The nanobody in this design covers a patch of its target where a helix runs alongside the edge of a beta sheet, with hydrophobic side chains between them and polar ones around the rim. The target is a nuclear transport factor 2 family protein from Streptosporangiaceae.

Target sequence: METLLPVTTQNMTHDNKNIVQQALTALVATGDVNALAPLLSEDFLHHRPDTTSQTKPEWLAAVGAALAPLTGMQVEIQHVLADGEHVVMHSRRRLPDAGPEITVIDIWRLNDGLIAEAWEIIEPVSQAAANLTWWEIR

Starting nanobody: QVQLVETGGGLVQPGGSLRLSCTASGFTISNQAMTWYRQAPGKQRELVAVIDDDDDYTNYTDSVRGRFTISRDNTKNMVYLQMNSLKPEDTAVYYCNVLLSMSWGQGTQVTVSS

Every structure and outcome here is computed, not measured. Each candidate is built on the current lead and compared with it, beginning with the starting nanobody, and all changes are to the binder.

Is Q32Y deleterious to binding? Prediction: yes, severely. In CDR1, Q32 rests against target E76 and I77 and hydrogen bonds to the I77 backbone. With tyrosine, the binder cannot be placed reliably, perhaps because the rigid ring cannot reproduce that bond.

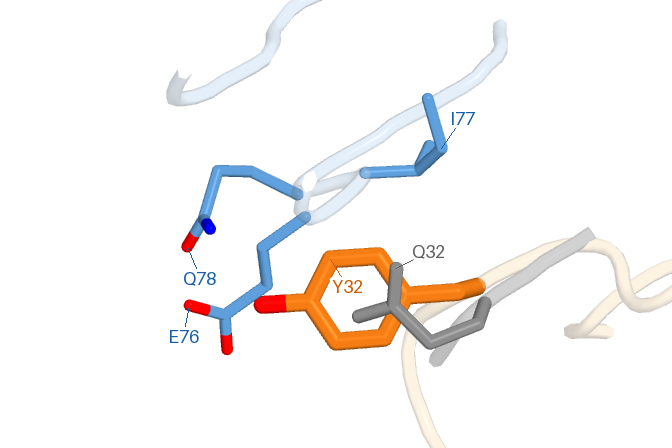
Q32Y overlaid on the earlier pose near target E76, I77 and Q78, with the old side chain gray, the new one orange and target residues blue. Only one of the repeated predictions is pictured each time, with dashes for its possible hydrogen bonds; the text follows the consensus of the predictions, so the two can differ.

Plainly, does L100E help or harm binding? Prediction: it harms it greatly. This CDR3 leucine sits against target L24 and V75, and the glutamate version finds no convincing fit. Burying a charge among hydrophobic side chains is the likely cost.

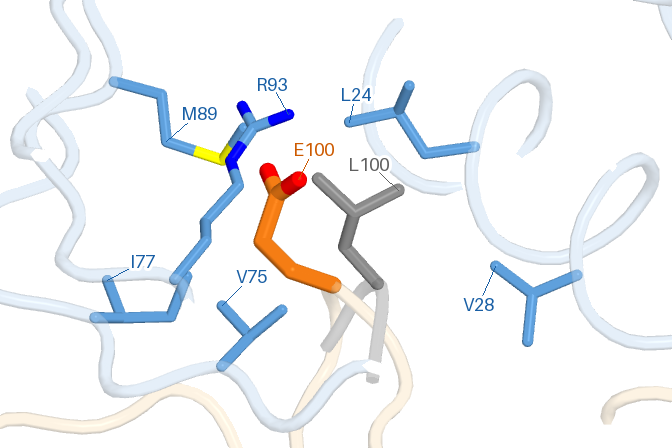
L100E overlaid on the earlier pose, near target L24, V75 and I77.

Do D55I and M102K make a better or a worse binder? Prediction: a much worse one. In CDR2, D55 hydrogen bonds to target H14, while M102 in CDR3 nestles among target V28, L70 and M73. The new complex is uncertain, and either the removed polar group or the charge in a greasy site could be responsible.

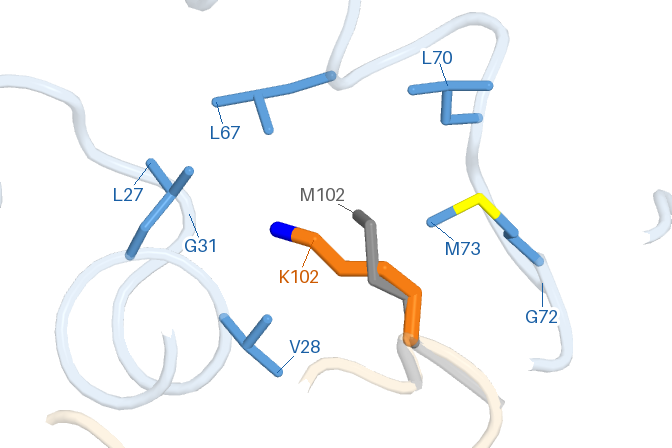
M102K overlaid on the earlier pose, near target V28, L70 and M73.

Do Q32K and S101R leave binding unchanged? Prediction: no, it drops sharply. Binder Q32 and S101 hydrogen bond to the target backbone at I77 and M73, respectively. Long, charged replacements may suit these close contacts poorly, but no trustworthy pose emerges to show which matters more.

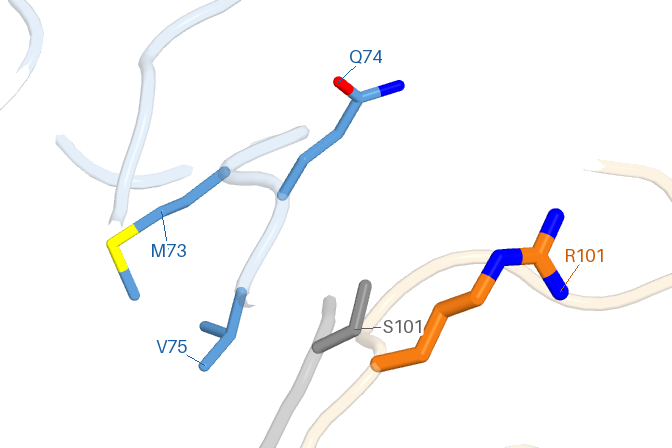
S101R beside target M73, Q74 and V75.

A quick check on Q32Y with D53W: gain, loss or wash? Prediction: a loss. In CDR2, D53 forms a salt bridge with target K17 and a hydrogen bond to the backbone of target V80. Tryptophan removes the charge, yet the setback is smaller than with Q32Y alone. It may compensate somewhat, though the placement is too uncertain to say how.

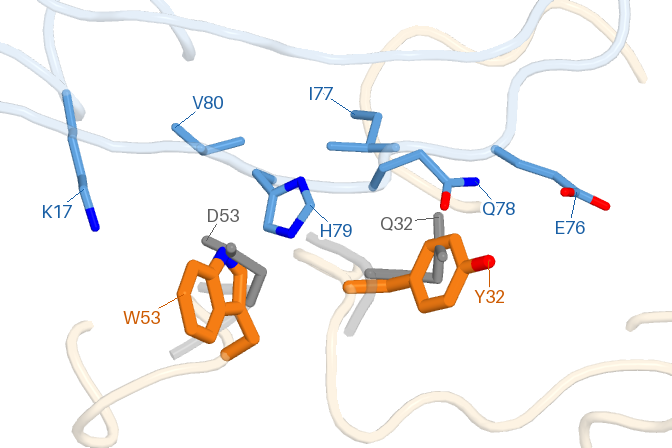
Q32Y and D53W with target K17, E76, I77 and V80.

Is T35I deleterious to binding? Prediction: no, it is advantageous. This CDR1 threonine only grazes T25 on the target helix, whereas isoleucine settles against it, probably filling the space better. Nearby, binder L99 gains contact with target I77, while binder L47 loses contact with target T25. T35I joins the current lead.

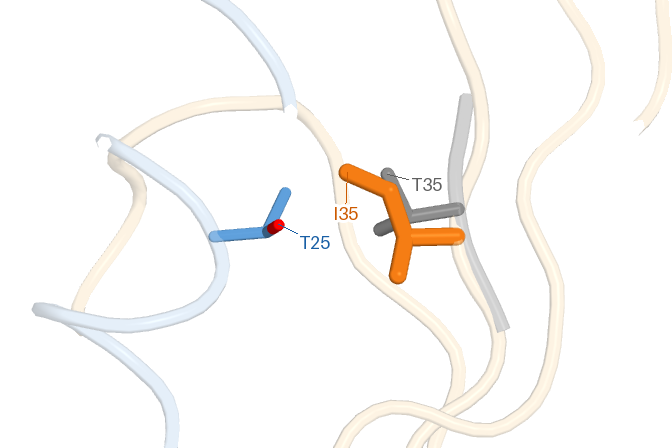
T35I beside target T25.

Does Q32Y help or harm with I35 in place? Prediction: it harms binding badly. Tyrosine lies against target E76 and I77 but lacks glutamine's hydrogen bond to the I77 backbone, and binder F27, V98 and L99 each lose a contact along that strand. Packing alone apparently cannot replace the bond.

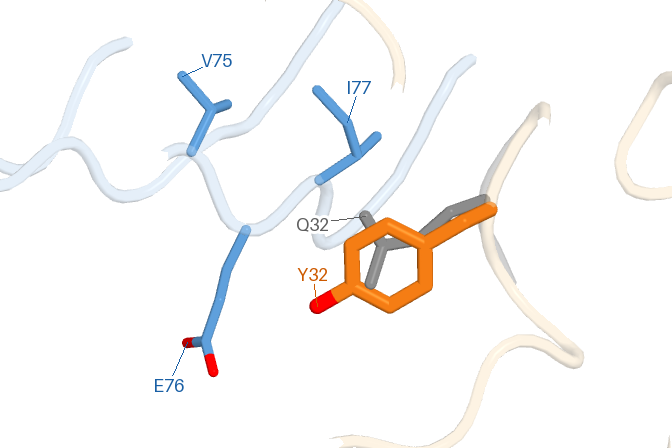
Q32Y with target V75, E76 and I77.

Would V98A make a better or a worse binder? Prediction: a worse one. Valine in this CDR3 position leans on target V75, which alanine scarcely reaches. Other contacts shift too, but lost hydrophobic packing is the simplest explanation.

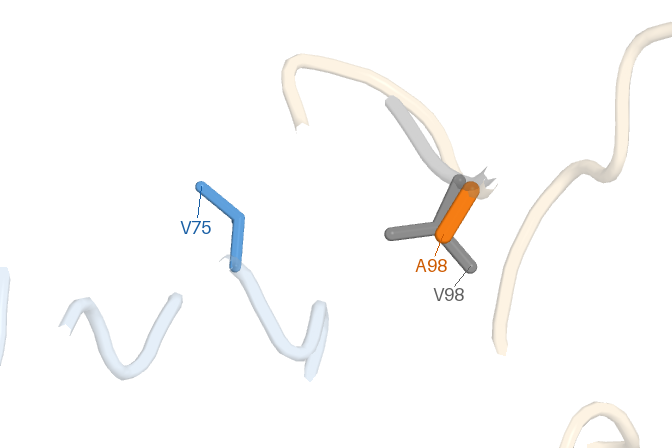
V98A beside target V75.

Do Q32Y and L99G leave binding unchanged? Prediction: no, it falls steeply. In CDR3, L99 spans target Q21, L24, I77 and M89. Glycine removes that side chain, and the candidate has no dependable pose. Since Q32Y alone already does great damage, the share due to L99G is unknown.

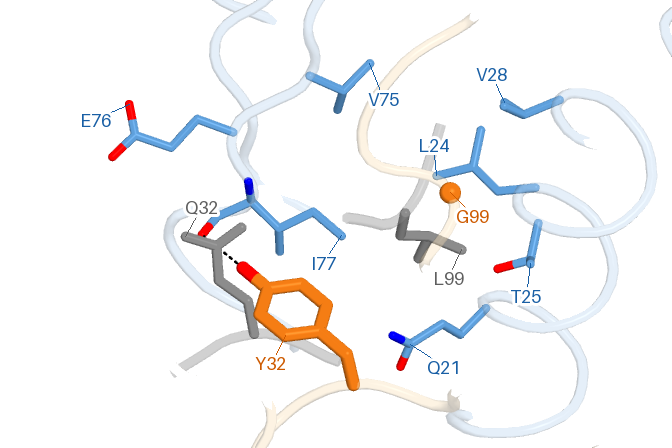
L99G and Q32Y with target Q21, L24, E76 and I77.

Is A33W a gain, a loss or a wash? Prediction: a gain. Alanine in CDR1 hardly reaches target Q21, while tryptophan spreads across target K17, Q21 and V80. Binder D52 and D53 lose their salt bridges to K17, which suggests that the broad ring's packing outweighs those charge pairs. The current lead now carries T35I and A33W.

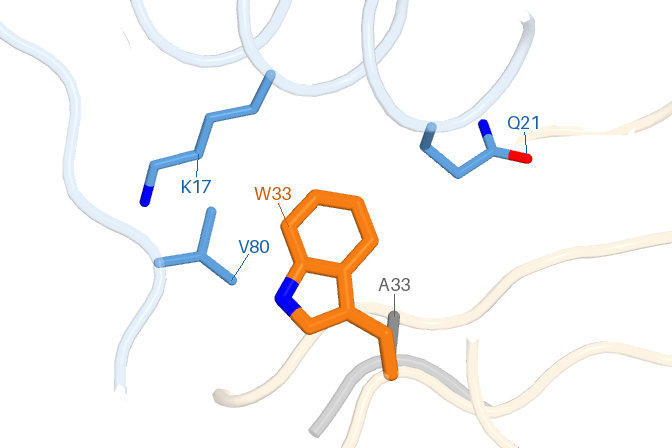
A33W with target K17, Q21 and V80.

Is S101G deleterious to binding? Prediction: yes, strongly. This CDR3 serine hydrogen bonds to the backbone of target M73 and touches target V75. With glycine the pose becomes doubtful, plausibly because the side chain is gone and the loop is more flexible.

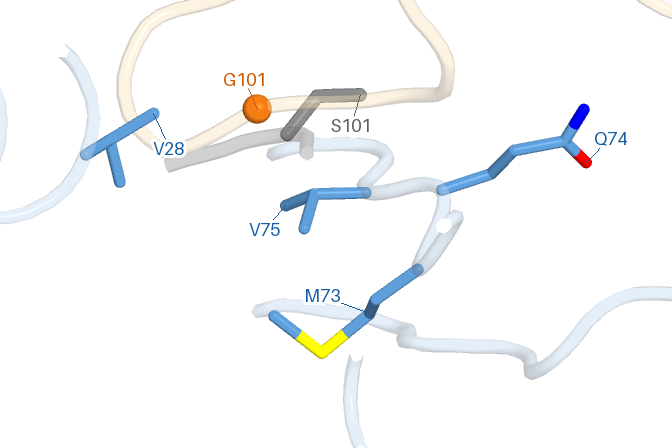
S101G overlaid on the earlier pose, near target M73, Q74 and V75.

Do I35L and Y57L help or harm binding? Prediction: neither, really. Binder L35 keeps the contact with target T25. In CDR2, Y57 lies against target H14 and N18, while leucine only brushes N18. Both changes may be tolerated, or their effects may cancel, and neither is carried forward.

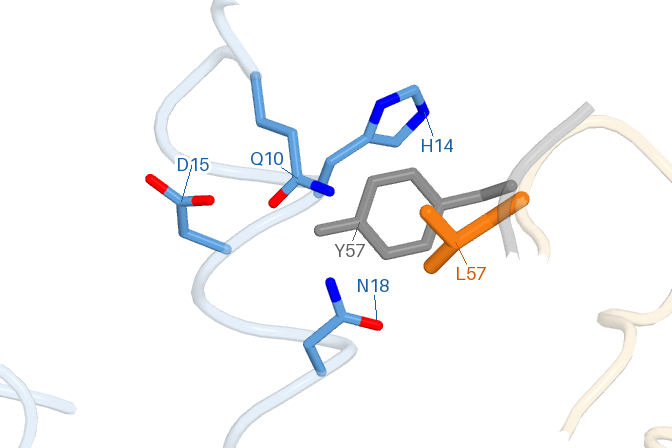
Y57L near target H14, D15 and N18.

Do D52R and L100H yield a better or a worse binder? Prediction: a far worse one. Binder D52 makes only glancing contact with target H14, whereas binder L100 sits against target L24, V75 and R93. A polar ring in that largely hydrophobic site is the natural suspect, but the pose is unresolved, and arginine near target K17 could also hurt.

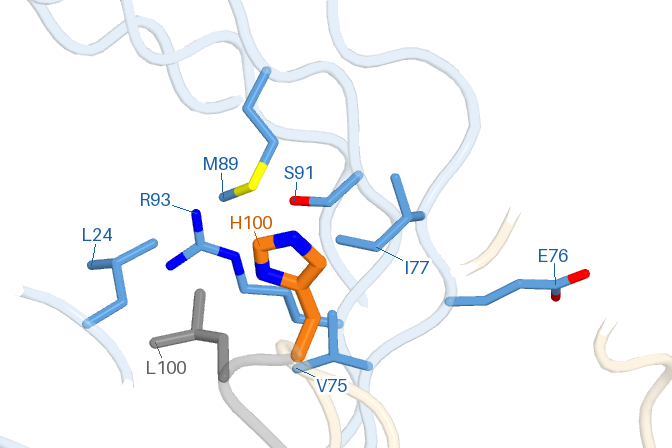
L100H overlaid on the earlier pose, near target L24, V75 and R93.

Is binding unchanged by Y57F and V98Y? Prediction: no, it goes down a long way. Binder Y57, against target H14 and N18, loses only a hydroxyl. Binder V98, now just skimming target V75 and I77, becomes much bulkier. Crowding there seems plausible, although no reliable structure supports this and neither change is tested alone.

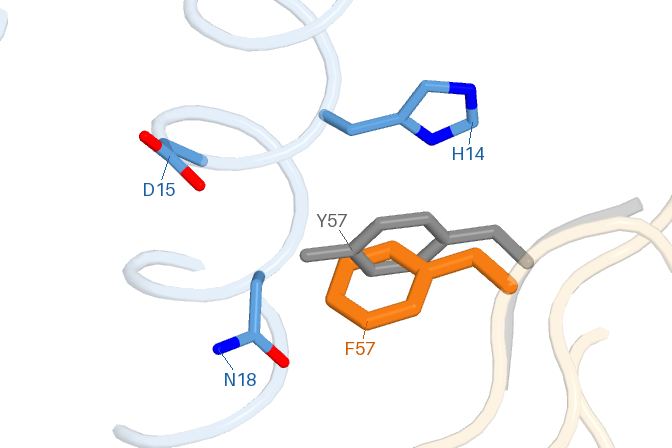
Y57F near target H14, D15 and N18.

A quick check on L99Y: gain, loss or wash? Prediction: a large loss. Leucine contacts target Q21 and L24, while tyrosine contacts target L24, I77 and M89. Its neighbors seem to pay for the extra bulk: binder L100 loses target L24 and R93, and binder S101 loses its hydrogen bond to target M73.

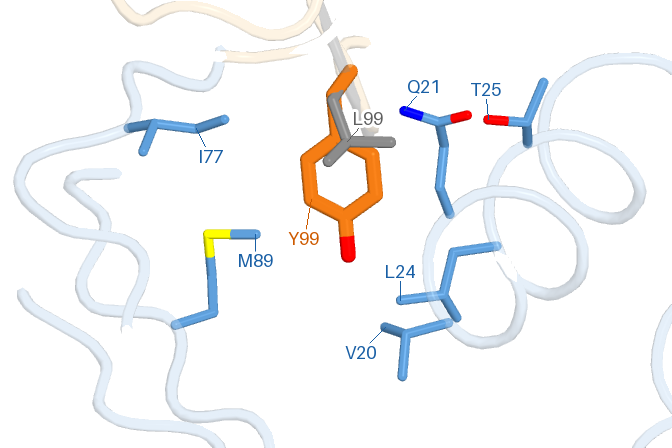
L99Y among target Q21, L24, I77 and M89.

Are D53K and N59F deleterious to binding? Prediction: yes, very. In CDR2, D53 now only grazes target V80, and N59 hydrogen bonds to target N18. Phenylalanine cannot make that bond, and lysine may be repelled by target K17. The candidate has no clear placement, so both remain possibilities.

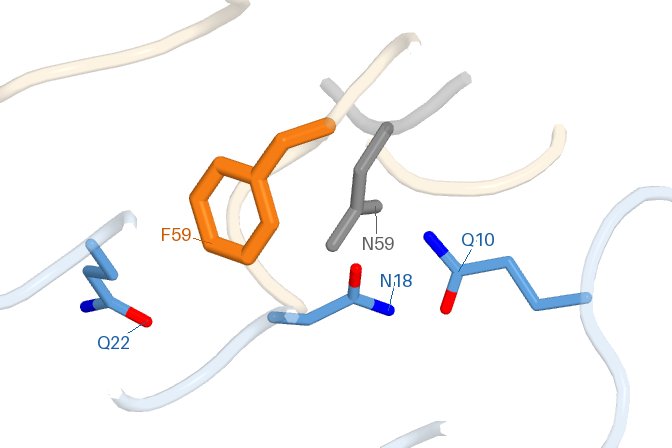
N59F near target Q10, N18 and Q22.

Plainly, do F27L and Y57K help or harm binding? Prediction: they help. In CDR1, F27 has no consistent target contact, but leucine rests on target E76. Binder K57 keeps tyrosine's contact with target H14 and gives up target N18, while binder L100 loses target L24. These contacts do not clearly explain the gain, and neither change can be credited alone. Both are kept.

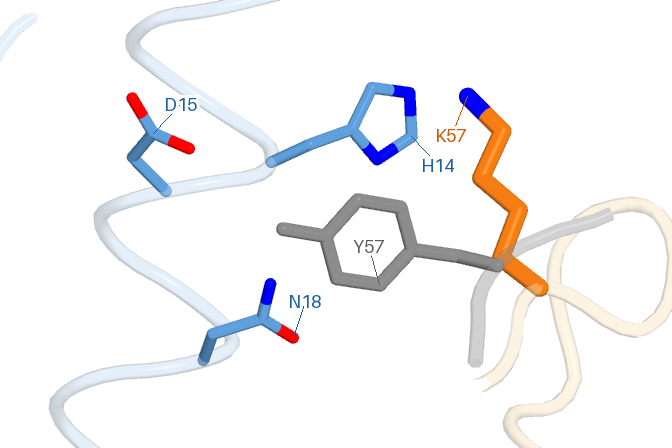
Y57K near target H14, D15 and N18.

The best design overall carries F27L, A33W, T35I and Y57K. It is predicted to bind far better than the starting nanobody, with a confidently modelled interface.

Final sequence: QVQLVETGGGLVQPGGSLRLSCTASGLTISNQWMIWYRQAPGKQRELVAVIDDDDDKTNYTDSVRGRFTISRDNTKNMVYLQMNSLKPEDTAVYYCNVLLSMSWGQGTQVTVSS

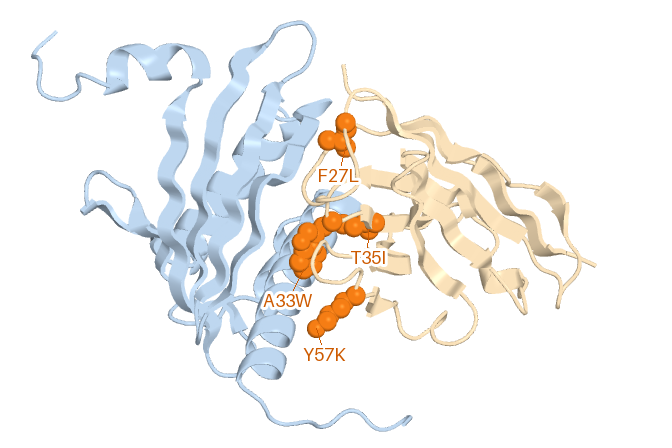
The whole final complex, with the target pale blue, the binder pale orange and the side chains changed from the start as orange spheres.

The predictions favor a binder whose CDR3 fits closely between the target's helix and sheet edge. That means leucines at binder positions 99 and 100, valine at 98, and methionine at 102 against target V28, L67, L70 and M73. They also favor keeping the hydrogen bonds to the target backbone, from binder Q32 to I77 and from binder S101, M102 and S103 to M73. Binder framework residues Y37 and W104 cover more of the helix, though they go untested.

Added packing looks most useful where small CDR1 residues face the helix: a broad aromatic at binder position 33 over target K17, Q21 and V80, and a branched hydrophobic residue at 35 against target T25. Binder position 57 appears more permissive, with lysine favored when paired with leucine at 27. The predictions argue against tyrosine at 32 or 99, glutamate at 100, and trimming the side chain at 98 or 101. Positive charges at 101 or 102 also look risky, though they appear only alongside other changes.